The target is GTP cyclohydrolase 1 from Actinomycetota, the enzyme that begins bacterial folate synthesis. The site combines exposed strands, neighboring loops and parts of nearby helices.

Target sequence: MVAGLAELLSCPAWEFTTFPNREGQHELVLARDVPFTSLCAHHLLPFSGTAHVGVIPGQRIAGLSKLARTVETFAARMQVQEELGQQIATFLEERLECRGVGVVLTAEHLCMTRRGVRALGSDTVTIACRGALRDDPAARAEFLQLAVPQVRRAA

The starting design, a helical minibinder of 89 residues: GSSIKLIKVYKKLFRLMVKAMPKFVKDEDFLEKYMEFVEKNEEIRELMEKIYDYELGEDELDDDEAEEFKEATEKAIKLIEDFVKKVEN

Structure prediction before any mutation:
Amino acid sequence: MVAGLAELLSCPAWEFTTFPNREGQHELVLARDVPFTSLCAHHLLPFSGTAHVGVIPGQRIAGLSKLARTVETFAARMQVQEELGQQIATFLEERLECRGVGVVLTAEHLCMTRRGVRALGSDTVTIACRGALRDDPAARAEFLQLAVPQVRRAA
Amino acid sequence: GSSIKLIKVYKKLFRLMVKAMPKFVKDEDFLEKYMEFVEKNEEIRELMEKIYDYELGEDELDDDEAEEFKEATEKAIKLIEDFVKKVEN
């Protein structure tokens, strides 16, 4: 008998270490511009992009590098972009017992995007949120504004 | 241990495709031929679907299921490698 492949492929080779939230931290923590490369489940074509991962702490906290490594771990398998975001959000919510999680993925897909249109900003954005970042409109708006800042696009 | 062998063959497929990424990005003719290969080759599509269905599975695999996954993944690798050789030669 072999453990289920979802578990085996999502089990990091590194330890997802958490610590008690003794200081009572409750403000949004955001890892921005985390690069990833994955494989599209439909054609096995690679796709790459960036992730923005926000956490509102609850009972446990993790180092910022663990947020980035979580993205890389889940991306390193066959994926559908929407499901990749949901898997990251679920993992973090469960391991951190947090008050909210937000995951924004932006990626270019070779099978869906024409090369010539790339210069015009063609990409796919998916959003996966849990807890306060799903349910509190103000918290959600703050997260999304920080994850895709208008200043970067306007400059 | 067969878990290690399953992960190893799966990561081989992953690395094969990621290594090819620059060619997919830079060579529109190669990308188009690959898309056509996948769209017209029922065998590779069935293998991809089987591999992905197993990947999503949370239930333990028996020995037959583990072997089926490994063989499907190895065959997918072979078909893709043959495609690459055919197009580049």

All structures here are computer models, and the effects on binding are predicted from them rather than measured. Each step tests one binder substitution against the incumbent, the best design so far.

## Step 1: L31M

Leu31, in the binder's second helix, rests against target Leu45 and Leu110. Does L31M deserve priority when choosing binders to make?

Result: No, predicted binding falls sharply. Methionine keeps both partners, but binder Gly57 loses its backbone hydrogen bonds to target Leu5 and Ala6. Branched leucine may seat the helix better than flexible methionine.

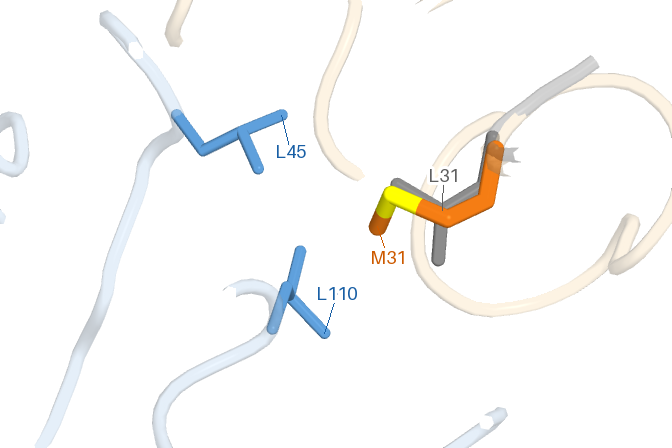
L31M beside target Leu45 and Leu110, with the old side chain gray, the new one orange and target residues blue. The close-ups each come from a single predicted structure, whose polar contacts are dashed; the text follows the consensus of the predictions, so the two can differ.

## Step 2: M35R

Binder Met35, one turn along, touches target His43 and Cys111. Is M35R bad news for binding?

Result: Yes, binding is predicted to weaken. Arginine trades those contacts for a hydrogen bond to the backbone of target Leu110, probably too little to repay the lost packing.

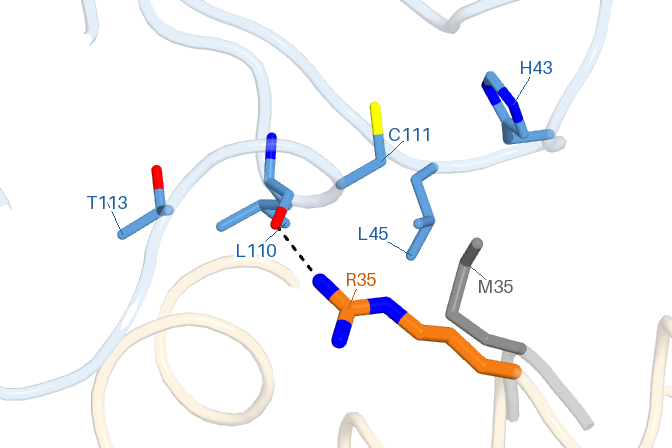
M35R near target His43, Leu110 and Cys111.

## Step 3: Y52Q

Tyr52, in the binder's third helix, lies against target Ala41 and Met78. Does Y52Q improve binding?

Result: No, modelled binding is worse. Glutamine only grazes those residues, and binder Tyr10 also loses its packing against target Met78. This patch seems to need the broad aromatic ring.

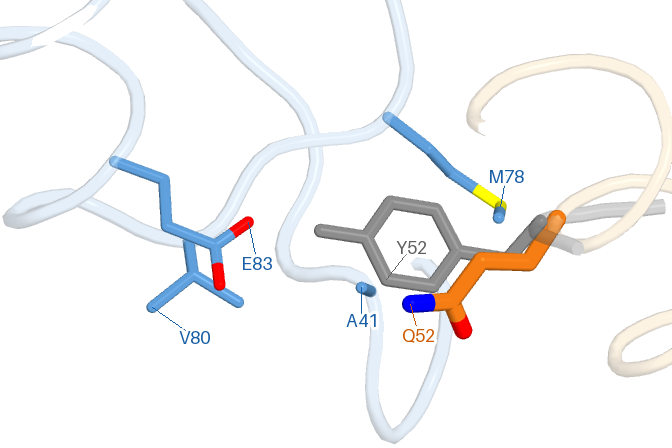
Y52Q near target Ala41, Met78 and Glu83.

## Step 4: M48E

Binder Met48, also in the third helix, nestles against target His43 and Leu44. Is the M48E variant stronger or weaker than the incumbent?

Result: Much weaker, by prediction. Glutamate meets target His42 instead, and binder Leu13 and Met17 also lose target Leu44. A charge here likely disrupts a whole hydrophobic cluster.

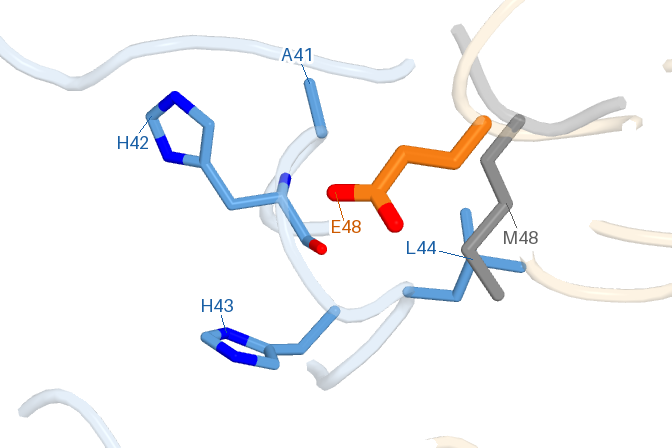
M48E near target His42, His43 and Leu44.

## Step 5: M21Y

Met21, in the binder's first helix, contacts target Pro46 and Phe47. What does M21Y do to binding?

Result: No meaningful shift is predicted. Tyrosine keeps both partners, reaches target Leu110 and hydrogen-bonds to target Ser48. The cost of taking polar groups out of water may cancel the gain.

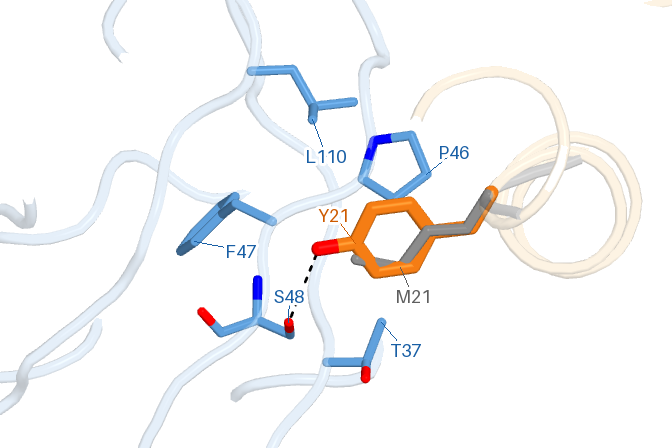
M21Y near target Pro46, Phe47, Ser48 and Leu110.

## Step 6: D63E

Asp63, in the binder's fourth helix, just brushes target Met1. Does D63E make the binder less effective?

Result: No, it is expected to bind equally well. Glutamate finds no lasting partner, and keeping the same charge at the periphery probably changes little. The starting design remains the incumbent.

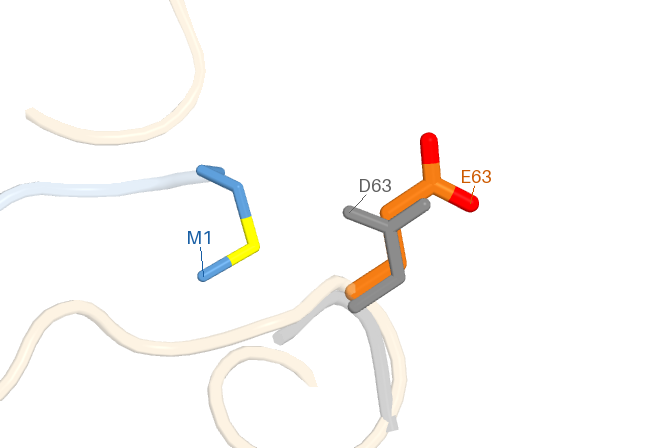
D63E near target Met1.

## Step 7: E55Q

Glu55, in the binder's third helix, touches target Leu9, Arg77 and Met78. It forms a salt bridge with that arginine and hydrogen-bonds to the target backbone at Ala6 and Met78. Should E55Q be a priority?

Result: Yes, predicted binding rises, and this variant becomes the incumbent. Glutamine loses the salt bridge and the Ala6 bond, but keeps the Met78 bond and gains a backbone hydrogen bond with target Arg77. The binder shifts, bringing its Tyr10, Phe14 and Met17 against target Leu39, Thr37 and Pro46, respectively. The benefit may come from this new fit along the strands.

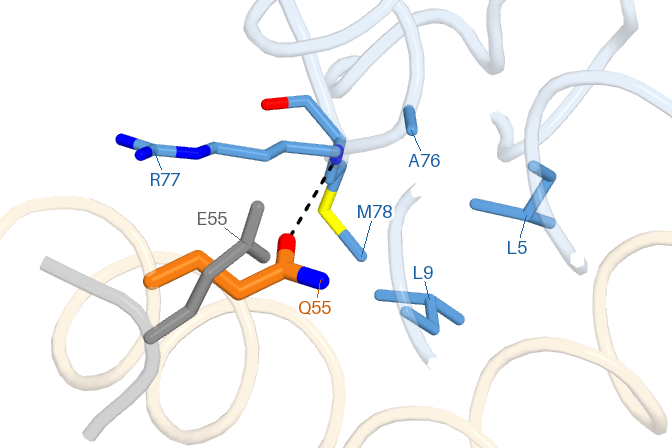
E55Q near target Leu9, Arg77 and Met78.

## Step 8: E58G

Glu58 sits in a binder loop with no persistent target contact. Does E58G spell trouble for binding?

Result: Yes, computed binding drops. Glycine has no partner either, but the binder moves and its Gln55 loses the backbone hydrogen bond with target Arg77. A more flexible loop may be responsible.

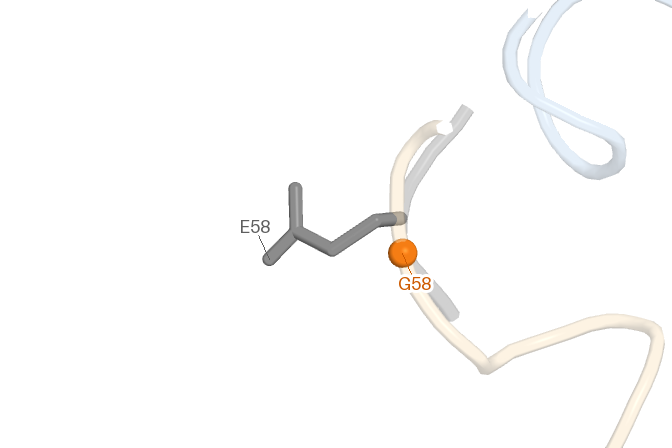
E58G, with no target residue close enough to draw.

## Step 9: Y34H

Tyr34, in the binder's second helix, leans on target His43 and Leu45 and hydrogen-bonds to the His43 backbone. Does Y34H make binding better?

Result: No, predicted binding stays about the same. Although the pose shifts, histidine preserves the hydrogen bond and the target Leu45 contact, suggesting a smaller polar ring suffices.

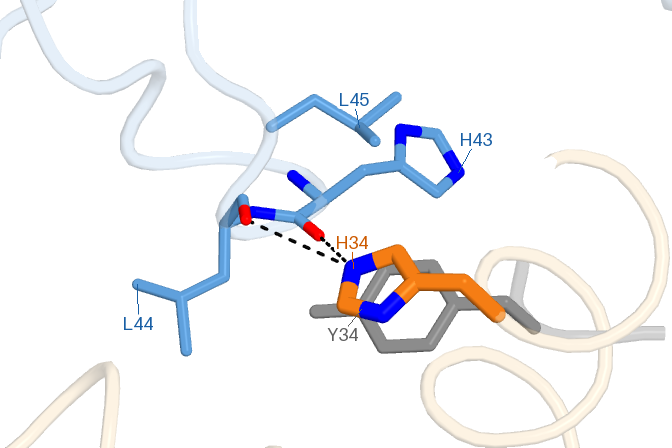
Y34H near target His43, Leu44 and Leu45.

## Step 10: V18I

Val18, in the binder's first helix, scarcely reaches target Pro46. Does V18I give a stronger binder or a weaker one?

Result: Neither, in the model. The larger isoleucine meets target Leu39 and Pro46, but as the binder resettles, its Tyr10 and Met17 lose those respective partners. The exchange appears even.

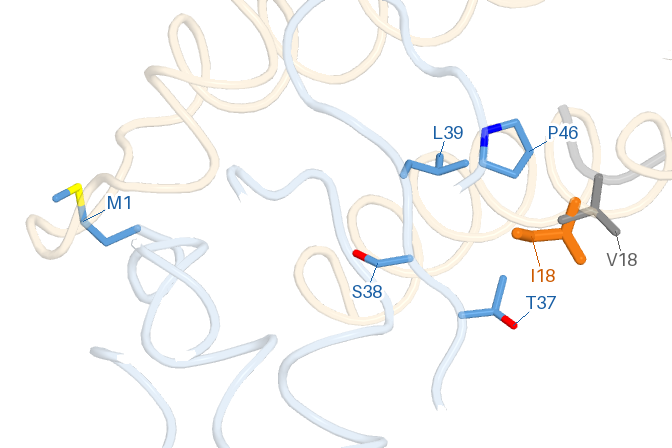
V18I near target Thr37, Leu39 and Pro46.

## Step 11: I51F

Ile51, in the binder's third helix, presses against target Met78. What is the outcome of I51F?

Result: A reduction in predicted binding. Phenylalanine adds target Leu5 and Leu9, but the pose changes, separating binder Met17 from target Leu44 and binder Met21 from target Leu110. The bulky ring may push the binder away from more useful packing.

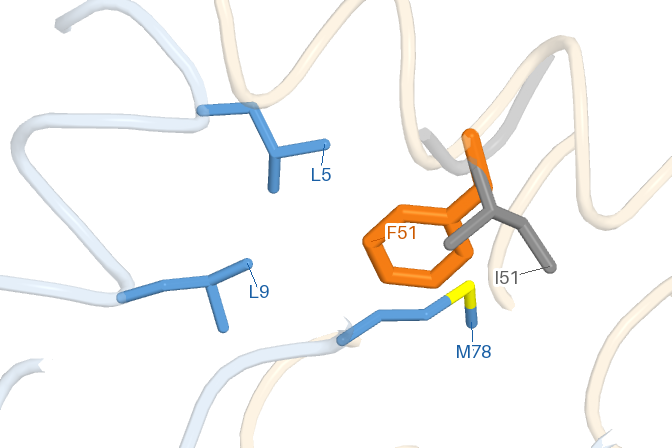
I51F near target Leu5, Leu9 and Met78.

## Step 12: I7V

Ile7, early in the binder's first helix, touches target Leu9. Does I7V leave the binder less effective?

Result: No, predicted binding is comparable. Valine touches target Leu8 instead, so this edge seems to accept either hydrophobic side chain.

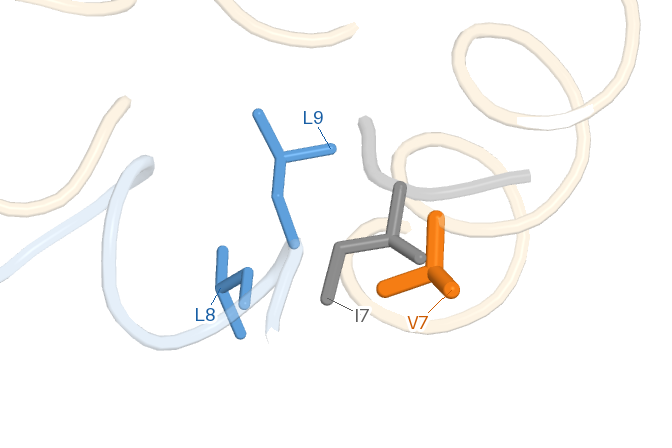
I7V near target Leu8 and Leu9.

## Step 13: L56H

Leu56 ends the binder's third helix, in faint contact with target Gln87. Is L56H worth prioritizing?

Result: Yes, predicted binding improves, and L56H joins E55Q in the incumbent. Histidine hydrogen-bonds to target Gln87 and the backbone of target Met78. Its ring nitrogens likely satisfy polar groups that leucine's side chain cannot.

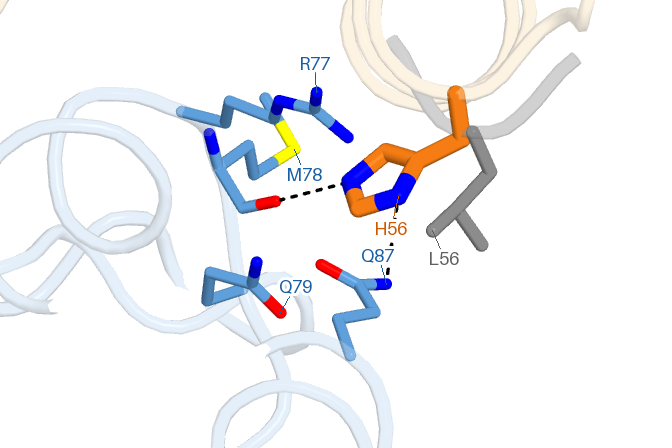
L56H near target Met78, Gln79 and Gln87.

## Step 14: F24W

Phe24, in the binder's first helix, covers target Leu45 and Leu110. Is F24W bad news?

Result: Neither bad nor good for predicted binding. Tryptophan holds no stable target contact, and binder Met17 and Met21 lose target Pro46. The contacts do not explain why this costs so little.

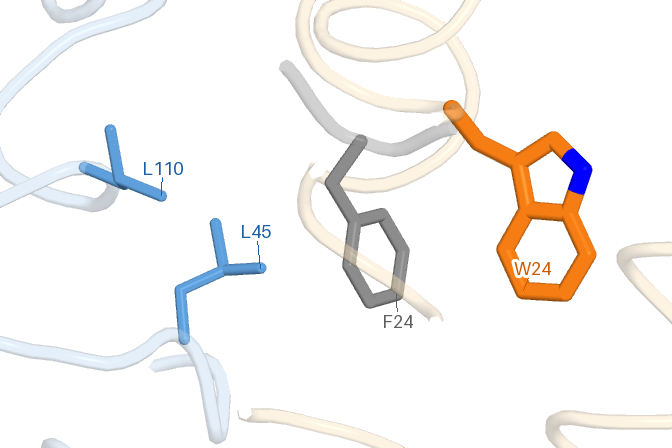
F24W near target Leu45 and Leu110.

## Step 15: Y10F

Tyr10, in the binder's first helix, contacts target Leu39 and Arg77 and hydrogen-bonds to the target Met78 backbone. Does Y10F strengthen binding?

Result: No, computed binding is about level. Phenylalanine loses the hydrogen bond but adds packing against target Ala76 and Met78, which may compensate.

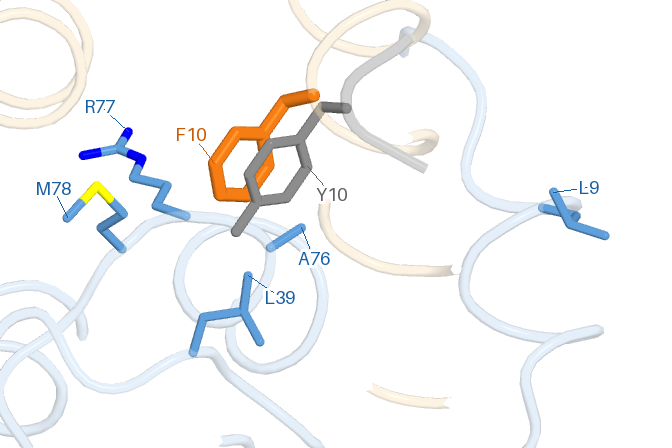
Y10F near target Leu39, Ala76, Arg77 and Met78.

## Step 16: M21V

Binder Met21 now sits against target Pro46 and Leu110. Is the M21V variant stronger or weaker than the incumbent?

Result: Neither; the predictions are equivalent. Valine retains only target Pro46. With tyrosine also neutral earlier, size seems to matter little here.

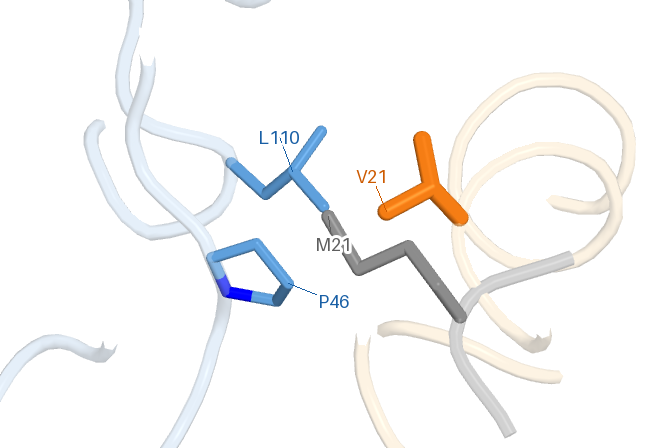
M21V near target Pro46 and Leu110.

## What this target wants

The best design is E55Q+L56H, predicted to bind better than the start, with a confidently modelled interface.

Final sequence: GSSIKLIKVYKKLFRLMVKAMPKFVKDEDFLEKYMEFVEKNEEIRELMEKIYDYQHGEDELDDDEAEEFKEATEKAIKLIEDFVKKVEN

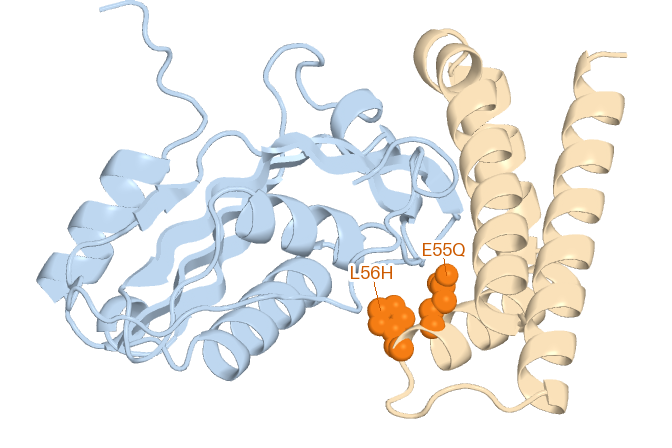
The final complex, with the target pale blue, the binder pale orange and the E55Q+L56H side chains as orange spheres.

The predictions favor a hydrophobic face over the target's strands. Binder Tyr10, Leu13, Phe14 and Met17 cover target Leu39 and Leu44, while binder Leu31 and Met35 meet target Leu45. Binder Met48, Ile51 and Tyr52 gather around target Met78. Among the side chains compared, the models prefer leucine at binder position 31, uncharged methionine at 35 and 48, compact isoleucine at 51 and an aromatic ring at 52.

Beside that face, they favor polar hydrogen-bonding residues: glutamine at binder position 55 and histidine at 56, both engaging the target Met78 backbone. Binder positions 7, 10, 18, 21, 24, 34 and 63 tolerate the substitutions tried, without predicted gain.

The predictions argue against putting charges into the hydrophobic face, swapping binder Leu31 for methionine, adding bulk at 51, removing the ring at 52 or placing glycine at 58. Extra contacts at one residue are an unreliable guide, because the rest of the binder may give up others as it moves.